A protein surface that mixes aromatic, aliphatic and charged side chains poses a double problem: a partner must shield the oily groups from water without leaving polar ones buried and unpaired. The surface considered here, formed from helices and loops, belonged to a ribonuclease inhibitor-like protein from catfishes (Siluroidei), possibly a single domain of it. The structures and effects described are model predictions, plausible but never measured.

Target sequence: MGFSCRIPCVKPLLNNRQRQKRLAWANDKKDWTAAEWSKVILSLCRLCDCGVSDEGCAALTSALRSNPSHLRELDLSGNKLRDSGVKCLSAVLENPHCKLETLRLCDCGFSDEGCDALTSALRSNPSHLRELDLSGNELGDSGVKRLSAVLENPHCKLETLR

Starting sequence of the 89-residue helical minibinder: SHRRRRAVMQILMLMIELAAVEERLERAGGAEAERLRRRRDELERELERKIEAFPAGPRQQPLYEAMVRAYQAGDPPGMARALRELHAQ

Co-folded model of the target and the binder:
């Protein structure tokens, strides 16, 4: 029996037959694309600890690339983006129409390779980001050096780097 | 509350990831398609667990029930509206 205060009286949320019907329905035309769902979540801004995977990150960054100019703050901390996810995000940051001011990527499982992509993006589009938090990732001496070089750029507006 | 907002975001991320996997499946074959089908099934189970465990108090119960009904009916606009309102509470 499902929790009656939370769910109608169906023990599983969908049984196996309902799940197959829902999937067929989604494939036929009634379901939203990843881009459409991404617009919803991005309007909410705070994504920390949301279980973002590589697929999720690719979909979010694709949606952001299509409409980059409204977002000022993005917190993806605690999601396992890894280097591939951070590379996808870096492509959004490179866009000069991206006006993001705060980016938090704490504990996202990326390394110096992801950091290279981020710093390259910030070098290409330095004028809006004011806060960058990369704490809790596996950055070696190379990653730290590249981040320090971003701070030396006179066009860089970064006020907080962690 | 923070738990409710986080749960809304987790559900939205699972919806996004599921849609992305389904989009990739349309063109995949062989071992890649098999991996994507397993990933889709995993995401569906996780999504349903998050919906079932959603932290709704008495004041959120009508919105929670609207979210569940929209999910069961395959109604993305209804689901999105309910999730936005649950997040705003």
């Amino acid at each position: 029996m499902g929790f009656s205060c939370r769910i109608p009286c169906v023990k599983p949320l969908l049984n196996n037959r309902q799940r197959q019907k829902r999937l067929a329905w989604a494939n036929d035309k009634k379901d939203w694309t990843a881009a459409e769902w991404s617009k919803v979540i991005l309007s909410l801004c705070r994504l920390c600890d949301c279980g973002v995977s590589d697929e999720g990150c690719a979909a979010l960054t694709s949606a952001l690339r299509s409409n980059p100019s409204h977002l000022r703050e993005l917190d993806l901390s605690g999601n396992k983006l890894r280097d591939s996810g951070v590379k996808c995000l870096s492509a959004v940051l490179e866009n000069p129409h991206c006006k993001l001011e705060t980016l938090r990527l704490c504990d996202c499982g990326f390394s110096d390779e992801g950091c290279d992509a981020l710093t390259s993006a910030l070098r290409s589009n330095p004028s809006h980001l004011r806060e960058l938090d990369l704490s809790g990732n596996e950055l070696g001496d190379s990653g730290v050096k590249r981040l320090s070089a971003v701070l030396e750029n006179p066009h860089c507006k970064l006020e907080t780097l962690r | 509350s923070h738990r409710r907002r986080r749960a809304v975001m987790q559900i939205l991320m699972l919806m996004i990831e599921l849609a992305a996997v389904e989009e990739r499946l349309e063109r995949a074959g062989g071992a890649e398609a098999e991996r994507l089908r397993r990933r889709r099934d995993e995401l569906e189970r996780e999504l349903e667990r998050k919906i079932e465990a959603f932290p709704a108090g008495p004041r959120q119960q009508p919105l929670y029930e609207a979210m569940v009904r929209a999910y069961q009916a395959g109604d993305p606009p209804g689901m999105a509206r309910a999730l936005r309102e649950l997040h705003a509470q």

The model could not place this binder reliably on the target. Each variant was made from the working design, the best so far, and compared with it. Mutated positions always refer to the binder.

## Variant 1: positions 12, 77 and 79

Changing L to Q at position 12, P to D at 77 and M to P at 79 gave weaker predicted binding than the starting design. Neither had a dependable orientation, so contacts offered no explanation, although proline within helix 4 may have strained the fold. The mutations were discarded.

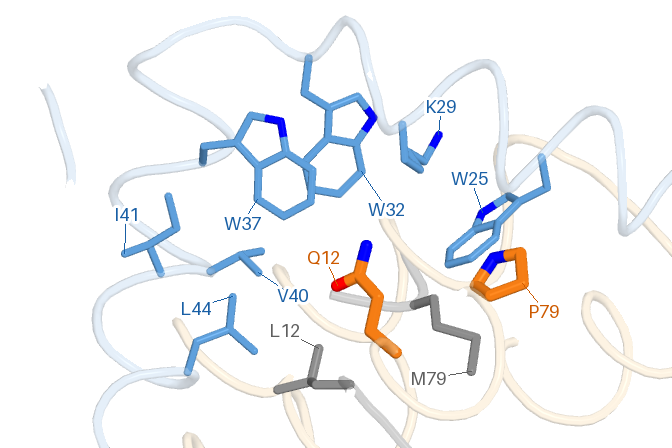
L to Q at 12 and M to P at 79 with target W37, V40 and I41; close-ups show old side chains gray, new ones orange and target residues blue. Throughout, dashed lines are the polar contacts of just the one model drawn; a bond that most other predictions lack is treated as absent in the text.

## Variant 2: positions 39, 44 and 48

For predicted binding, R to L at position 39, E to L at 44 and E to Q at 48 were together inconsequential. Removing these charges from helix 2 left the binder's placement unresolved, and none was kept.

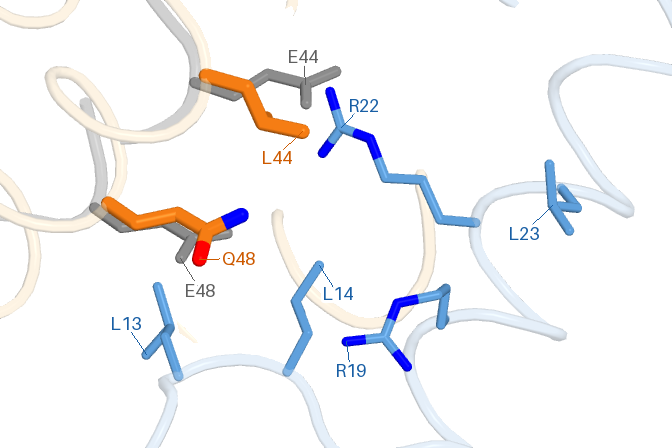
E to L at 44 and E to Q at 48 with target R19, R22 and L23.

## Variant 3: positions 13 and 87

The pair M to F at position 13 and H to I at 87 had a neutral computed effect. Reshaping these side chains in helices 1 and 4 produced no credible interface, and the starting design remained.

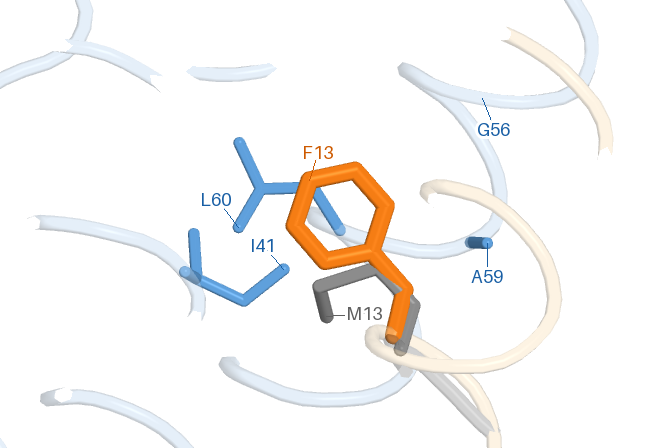
M to F at 13 with target I41, A59 and L60, the old binder overlaid on the new pose.

## Variant 4: position 8

V to L at position 8 was predicted to leave binding unchanged. Leucine generally suits a helix better than valine, but this mutation in helix 1 did not settle the binder on the target and was dropped.

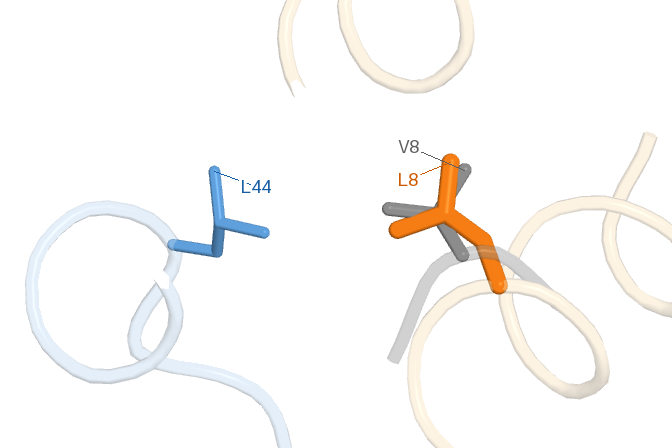
V to L at 8 with target L44.

## Variant 5: positions 84 and 87

With R to W at position 84 and H to Y at 87, modelled binding stayed where it was. Large aromatic rings on helix 4 offered more surface to bury, yet no definite complex emerged. Neither was retained.

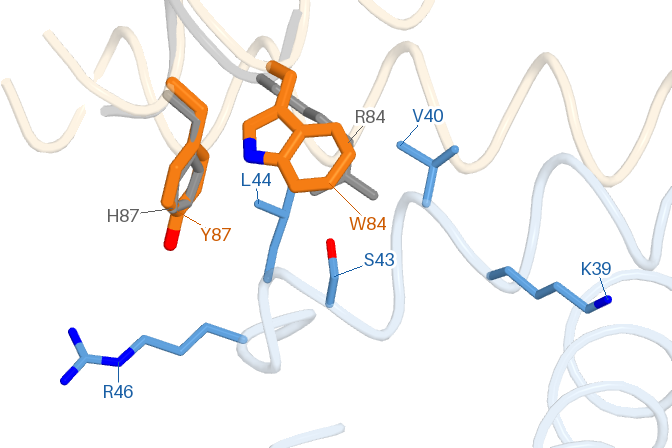
R to W at 84 and H to Y at 87 with target V40, S43 and L44.

## Variant 6: positions 6 and 80

Against the working design, R to F at position 6 with A to F at 80 was predicted to bind more weakly. The rings, in helices 1 and 4, were rejected. With docking still uncertain, the loss could not be traced to contacts.

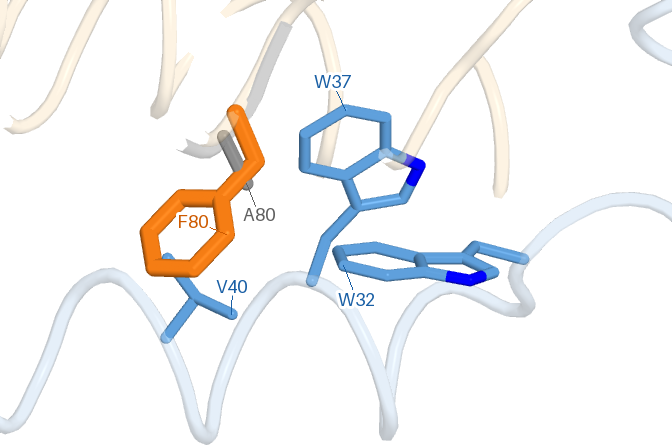
A to F at 80 with target W32, W37 and V40.

## Variant 7: positions 39 and 64

For modelled binding, R to I at position 39 and Y to W at 64 made little difference. Added hydrophobic surface on helices 2 and 3 left the orientation undetermined, and both were set aside.

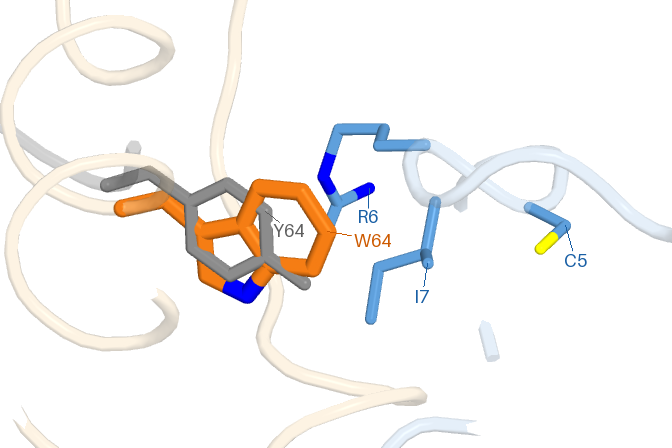
Y to W at 64 with target C5, R6 and I7.

## Variant 8: position 19

A to T at position 19 had a favorable predicted effect. The binder now took up a defined position, with its T19, in helix 1, resting against target T33, A34 and W37. Threonine's short branch probably filled space that alanine could not. This became the working design.

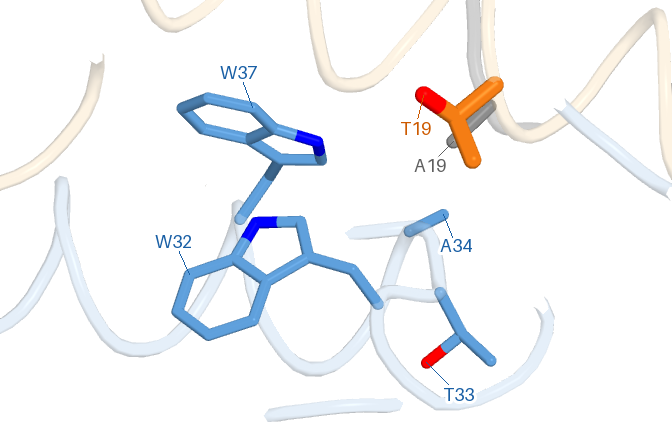
A to T at 19 with target T33, A34 and W37.

## Variant 9: positions 12 and 18

L to Q at position 12 with L to M at 18 was predicted to weaken binding greatly. In helix 1, binder L12 had nestled against target W37, V40 and I41, whereas L18 only grazed target R22. The defined orientation vanished and the pair was rejected. A polar amide facing that oily patch was the likelier cause, though it was never tested alone.

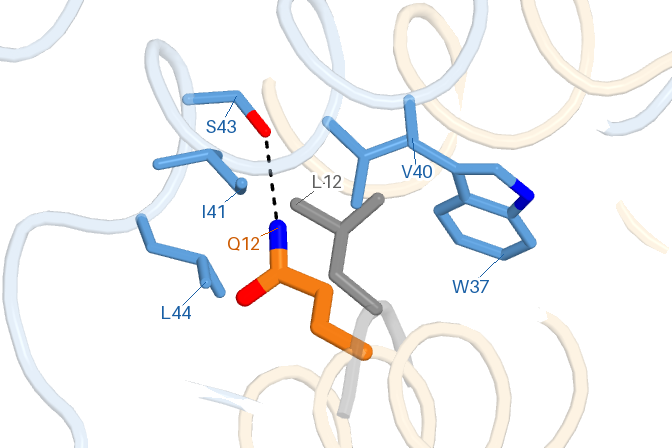
L to Q at 12 with target W37, V40 and I41.

## Variant 10: position 41

After D to W at position 41, predicted binding held level. The aspartate in helix 2 had only brushed target R19, and the tryptophan found no lasting partner. Binder R40 also came near the similarly charged target R22. The mutation was not kept.

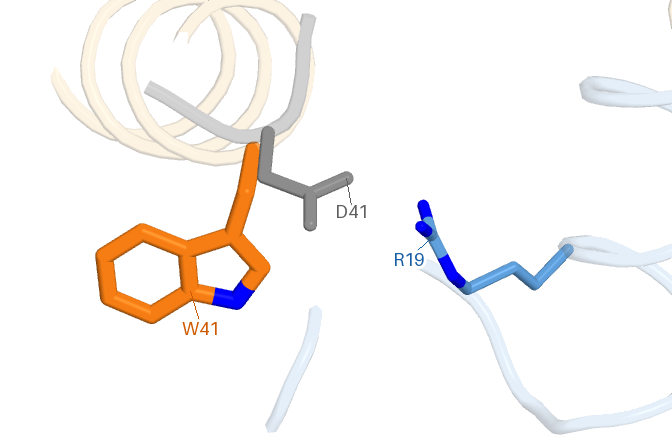
D to W at 41 with target R19.

## Variant 11: positions 9 and 16

M to S at position 9 with I to L at 16 gave far stronger predicted binding than the working design. In helix 1, binder M9 had lain across target I41, L44, R46, L47 and C50; serine instead hydrogen-bonded to the R46 backbone. Binder L16 kept isoleucine's contacts with target W37, S38 and I41 and also reached A34, A59 and L60.

Binder T19 and R39 gained hydrogen bonds to target W37 and S53, respectively, while a few other contacts lapsed. Leucine's more distant branch point may have seated the helix better, but the two contributions could not be separated. Both were carried forward.

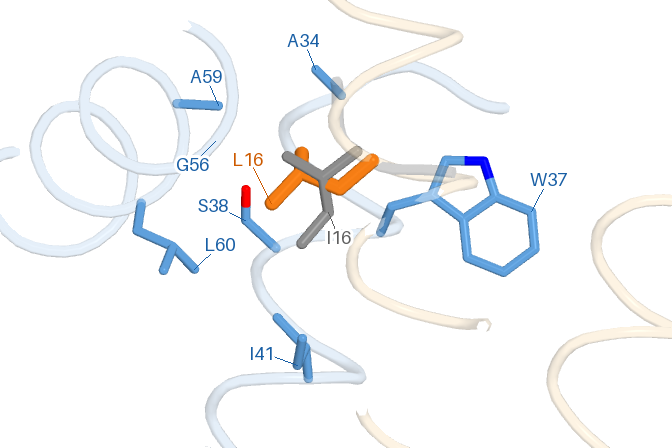
I to L at 16 with target A34, W37, I41, A59 and L60.

## Variant 12: positions 6 and 22

For predicted binding, R to M at position 6 and E to R at 22 were harmful. Both removed complementary charges from helix 1. Binder R6 had lain against target D49, whereas methionine scarcely reached C48. Binder E22 lost its salt bridge to target R22, and the new arginine hydrogen-bonded to the target L23 backbone. A salt bridge gained between binder E48 and target R19 evidently did not compensate, and the pair was discarded.

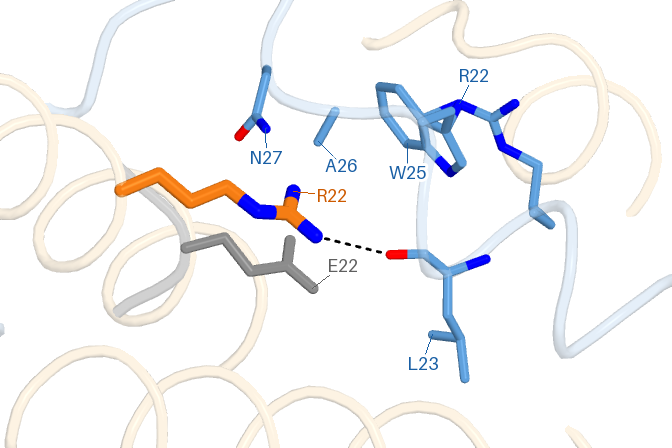
E to R at 22 with target R22, L23 and A26.

## Variant 13: positions 13, 15 and 72

The combination of M to L at position 13, M to L at 15 and Q to T at 72 had a strongly unfavorable computed effect. The shorter leucines in helix 1 lost touch with target L60 and W25, respectively. In helix 3, threonine lost glutamine's hydrogen bond to the target L13 backbone. The bond from binder R39 to target S53 also broke. Shortened reach may have loosened the whole interface, and none was kept.

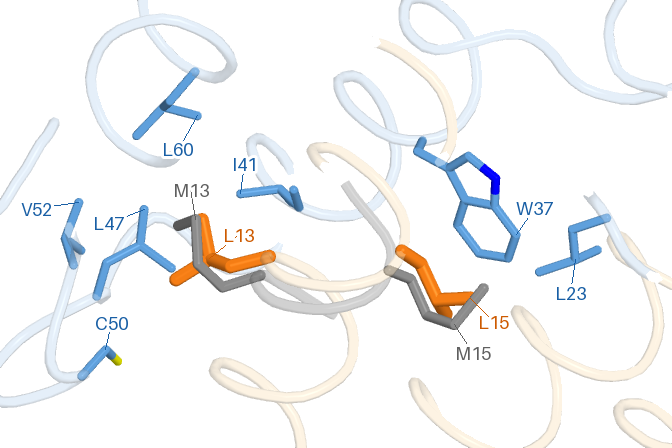
M to L at 13 and 15 with target W37, I41, V52 and L60.

## Variant 14: positions 10, 24 and 73

Q to E at position 10, R to V at 24 and A to P at 73 were predicted to weaken binding sharply. Binder Q10 had hydrogen-bonded to the backbone of target D49 and touched C50; the other two residues were marginal to the interface. The variant had no reliable placement and was rejected. Glutamate beside D49 could have been repelled, or proline could have disrupted helix 3.

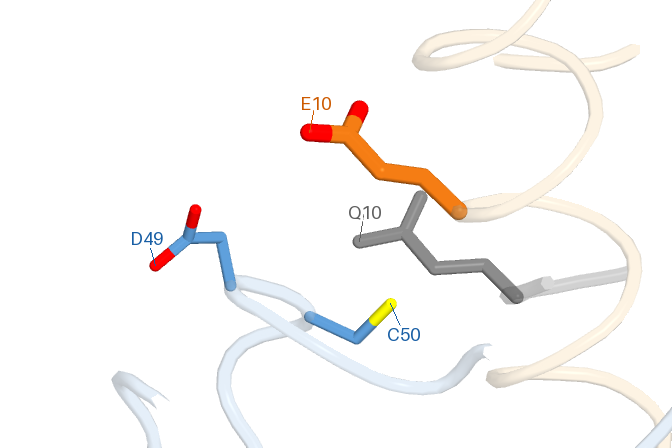
Q to E at 10 with target D49 and C50.

## Variant 15: positions 16 and 54

With L to Q at position 16 and F to M at 54, modelled binding became much worse. Binder Q16 no longer reached target A59 and L60, and neighboring E17 lost its hydrogen bonds to target S53. Position 54, in a loop, made no persistent contact in either form, so the amide in a largely nonpolar pocket was the probable culprit. Both were dropped.

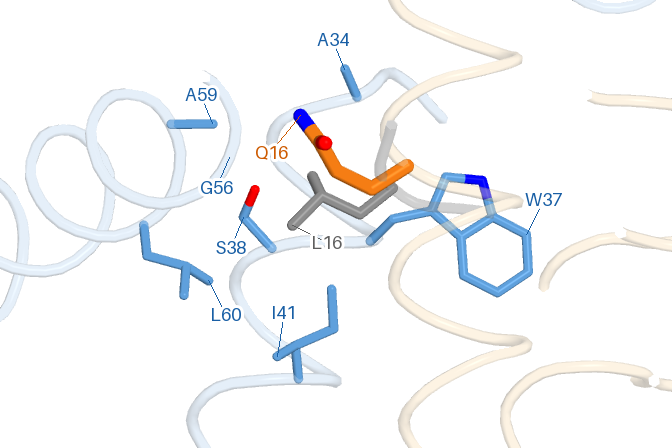
L to Q at 16 with target W37, I41, A59 and L60.

## Variant 16: positions 15, 20 and 76

Compared with the working design, M to R at position 15, A to F at 20 and P to S at 76 gave stronger predicted binding. Binder A20 had merely skimmed target A34 and A59; phenylalanine covered both, along with E55 and A58. Binder R15 still met target W37, and S76, in helix 4, still met W32 and W37.

Both gave up target W25, and binder T19 lost its hydrogen bond. The ring's wider coverage plausibly outweighed these losses, though it was not tested separately. All three were carried forward.

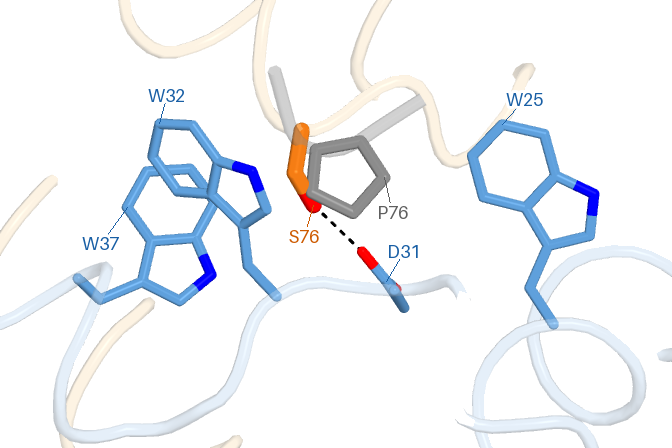
P to S at 76 with target W25, W32 and W37.

## Variant 17: positions 15, 52 and 65

For predicted binding, R to M at position 15, E to H at 52 and E to L at 65 were of little consequence. Methionine touched target W37 as arginine had, suggesting that either long chain served. Binder H52, in helix 2, newly met target V10, L13 and the K11 backbone, while position 65 stayed clear of the target. The extra contacts brought no evident gain, and the working design stood.

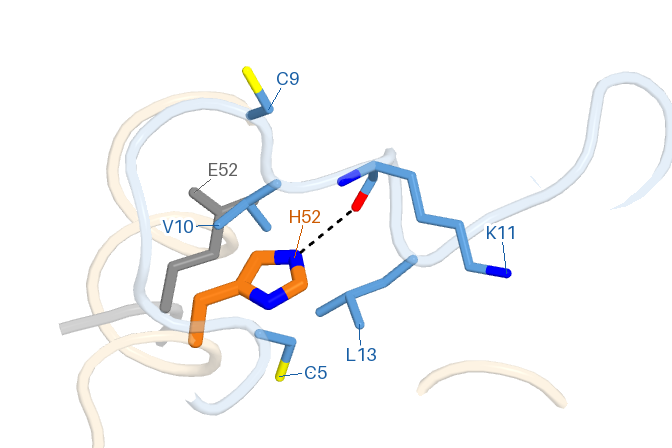
E to H at 52 with target V10, K11 and L13.

## Variant 18: positions 22 and 80

E to L at position 22 with A to V at 80 had a neutral predicted effect. Binder E22 had no stable partner in this working design, and leucine reached target L23. Binder V80 added target V40 to alanine's contacts with W32 and W37, but binder M79 and R84 lost W37 and V40, respectively. Gains and losses seemed to cancel, and neither mutation was kept.

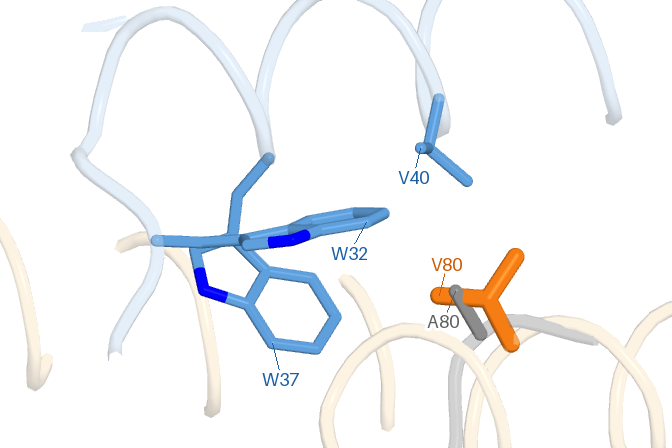
A to V at 80 with target W32, W37 and V40.

## What the predictions favored

The best design was variant 16, with a confidently modelled interface and far stronger predicted binding than the start. It carried S9, R15, L16, T19, F20 and S76.

Final sequence: SHRRRRAVSQILMLRLELTFVEERLERAGGAEAERLRRRRDELERELERKIEAFPAGPRQQPLYEAMVRAYQAGDSPGMARALRELHAQ

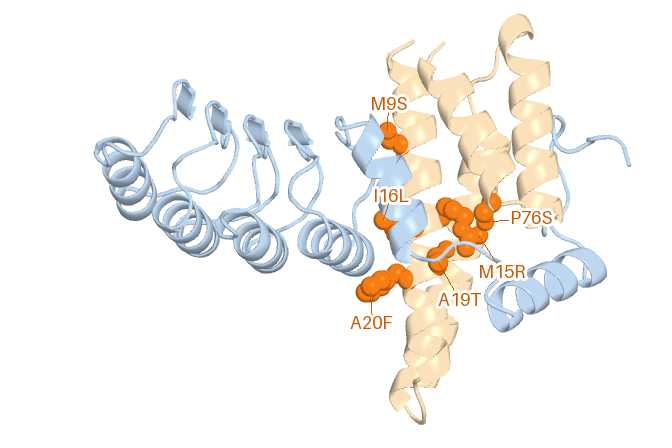
The final complex, with the target pale blue, the binder pale orange and side chains differing from the start as orange spheres.

The predictions favored a nonpolar stripe along binder helix 1. L12 and L16 covered the patch around target W37 and I41, flexible M13 reached I41, C50 and V52, compact T19 fitted beside T33 and A34, and aromatic F20 spread over A58 and A59. From helix 4, small S76 and A80 lay against target W32 and W37.

At the rim, the model favored matched polar groups: binder R6 with target D49, Q10 with the D49 backbone, E17 with S53, and R39 with S53 and E55. Position 15 accepted arginine or methionine.

The mutations to avoid, each seen only in combination, were glutamine at 12 or 16, an acid at 10, loss of arginine at 6 and new prolines within helices. Extra bulk or contacts at the margins brought no predicted benefit.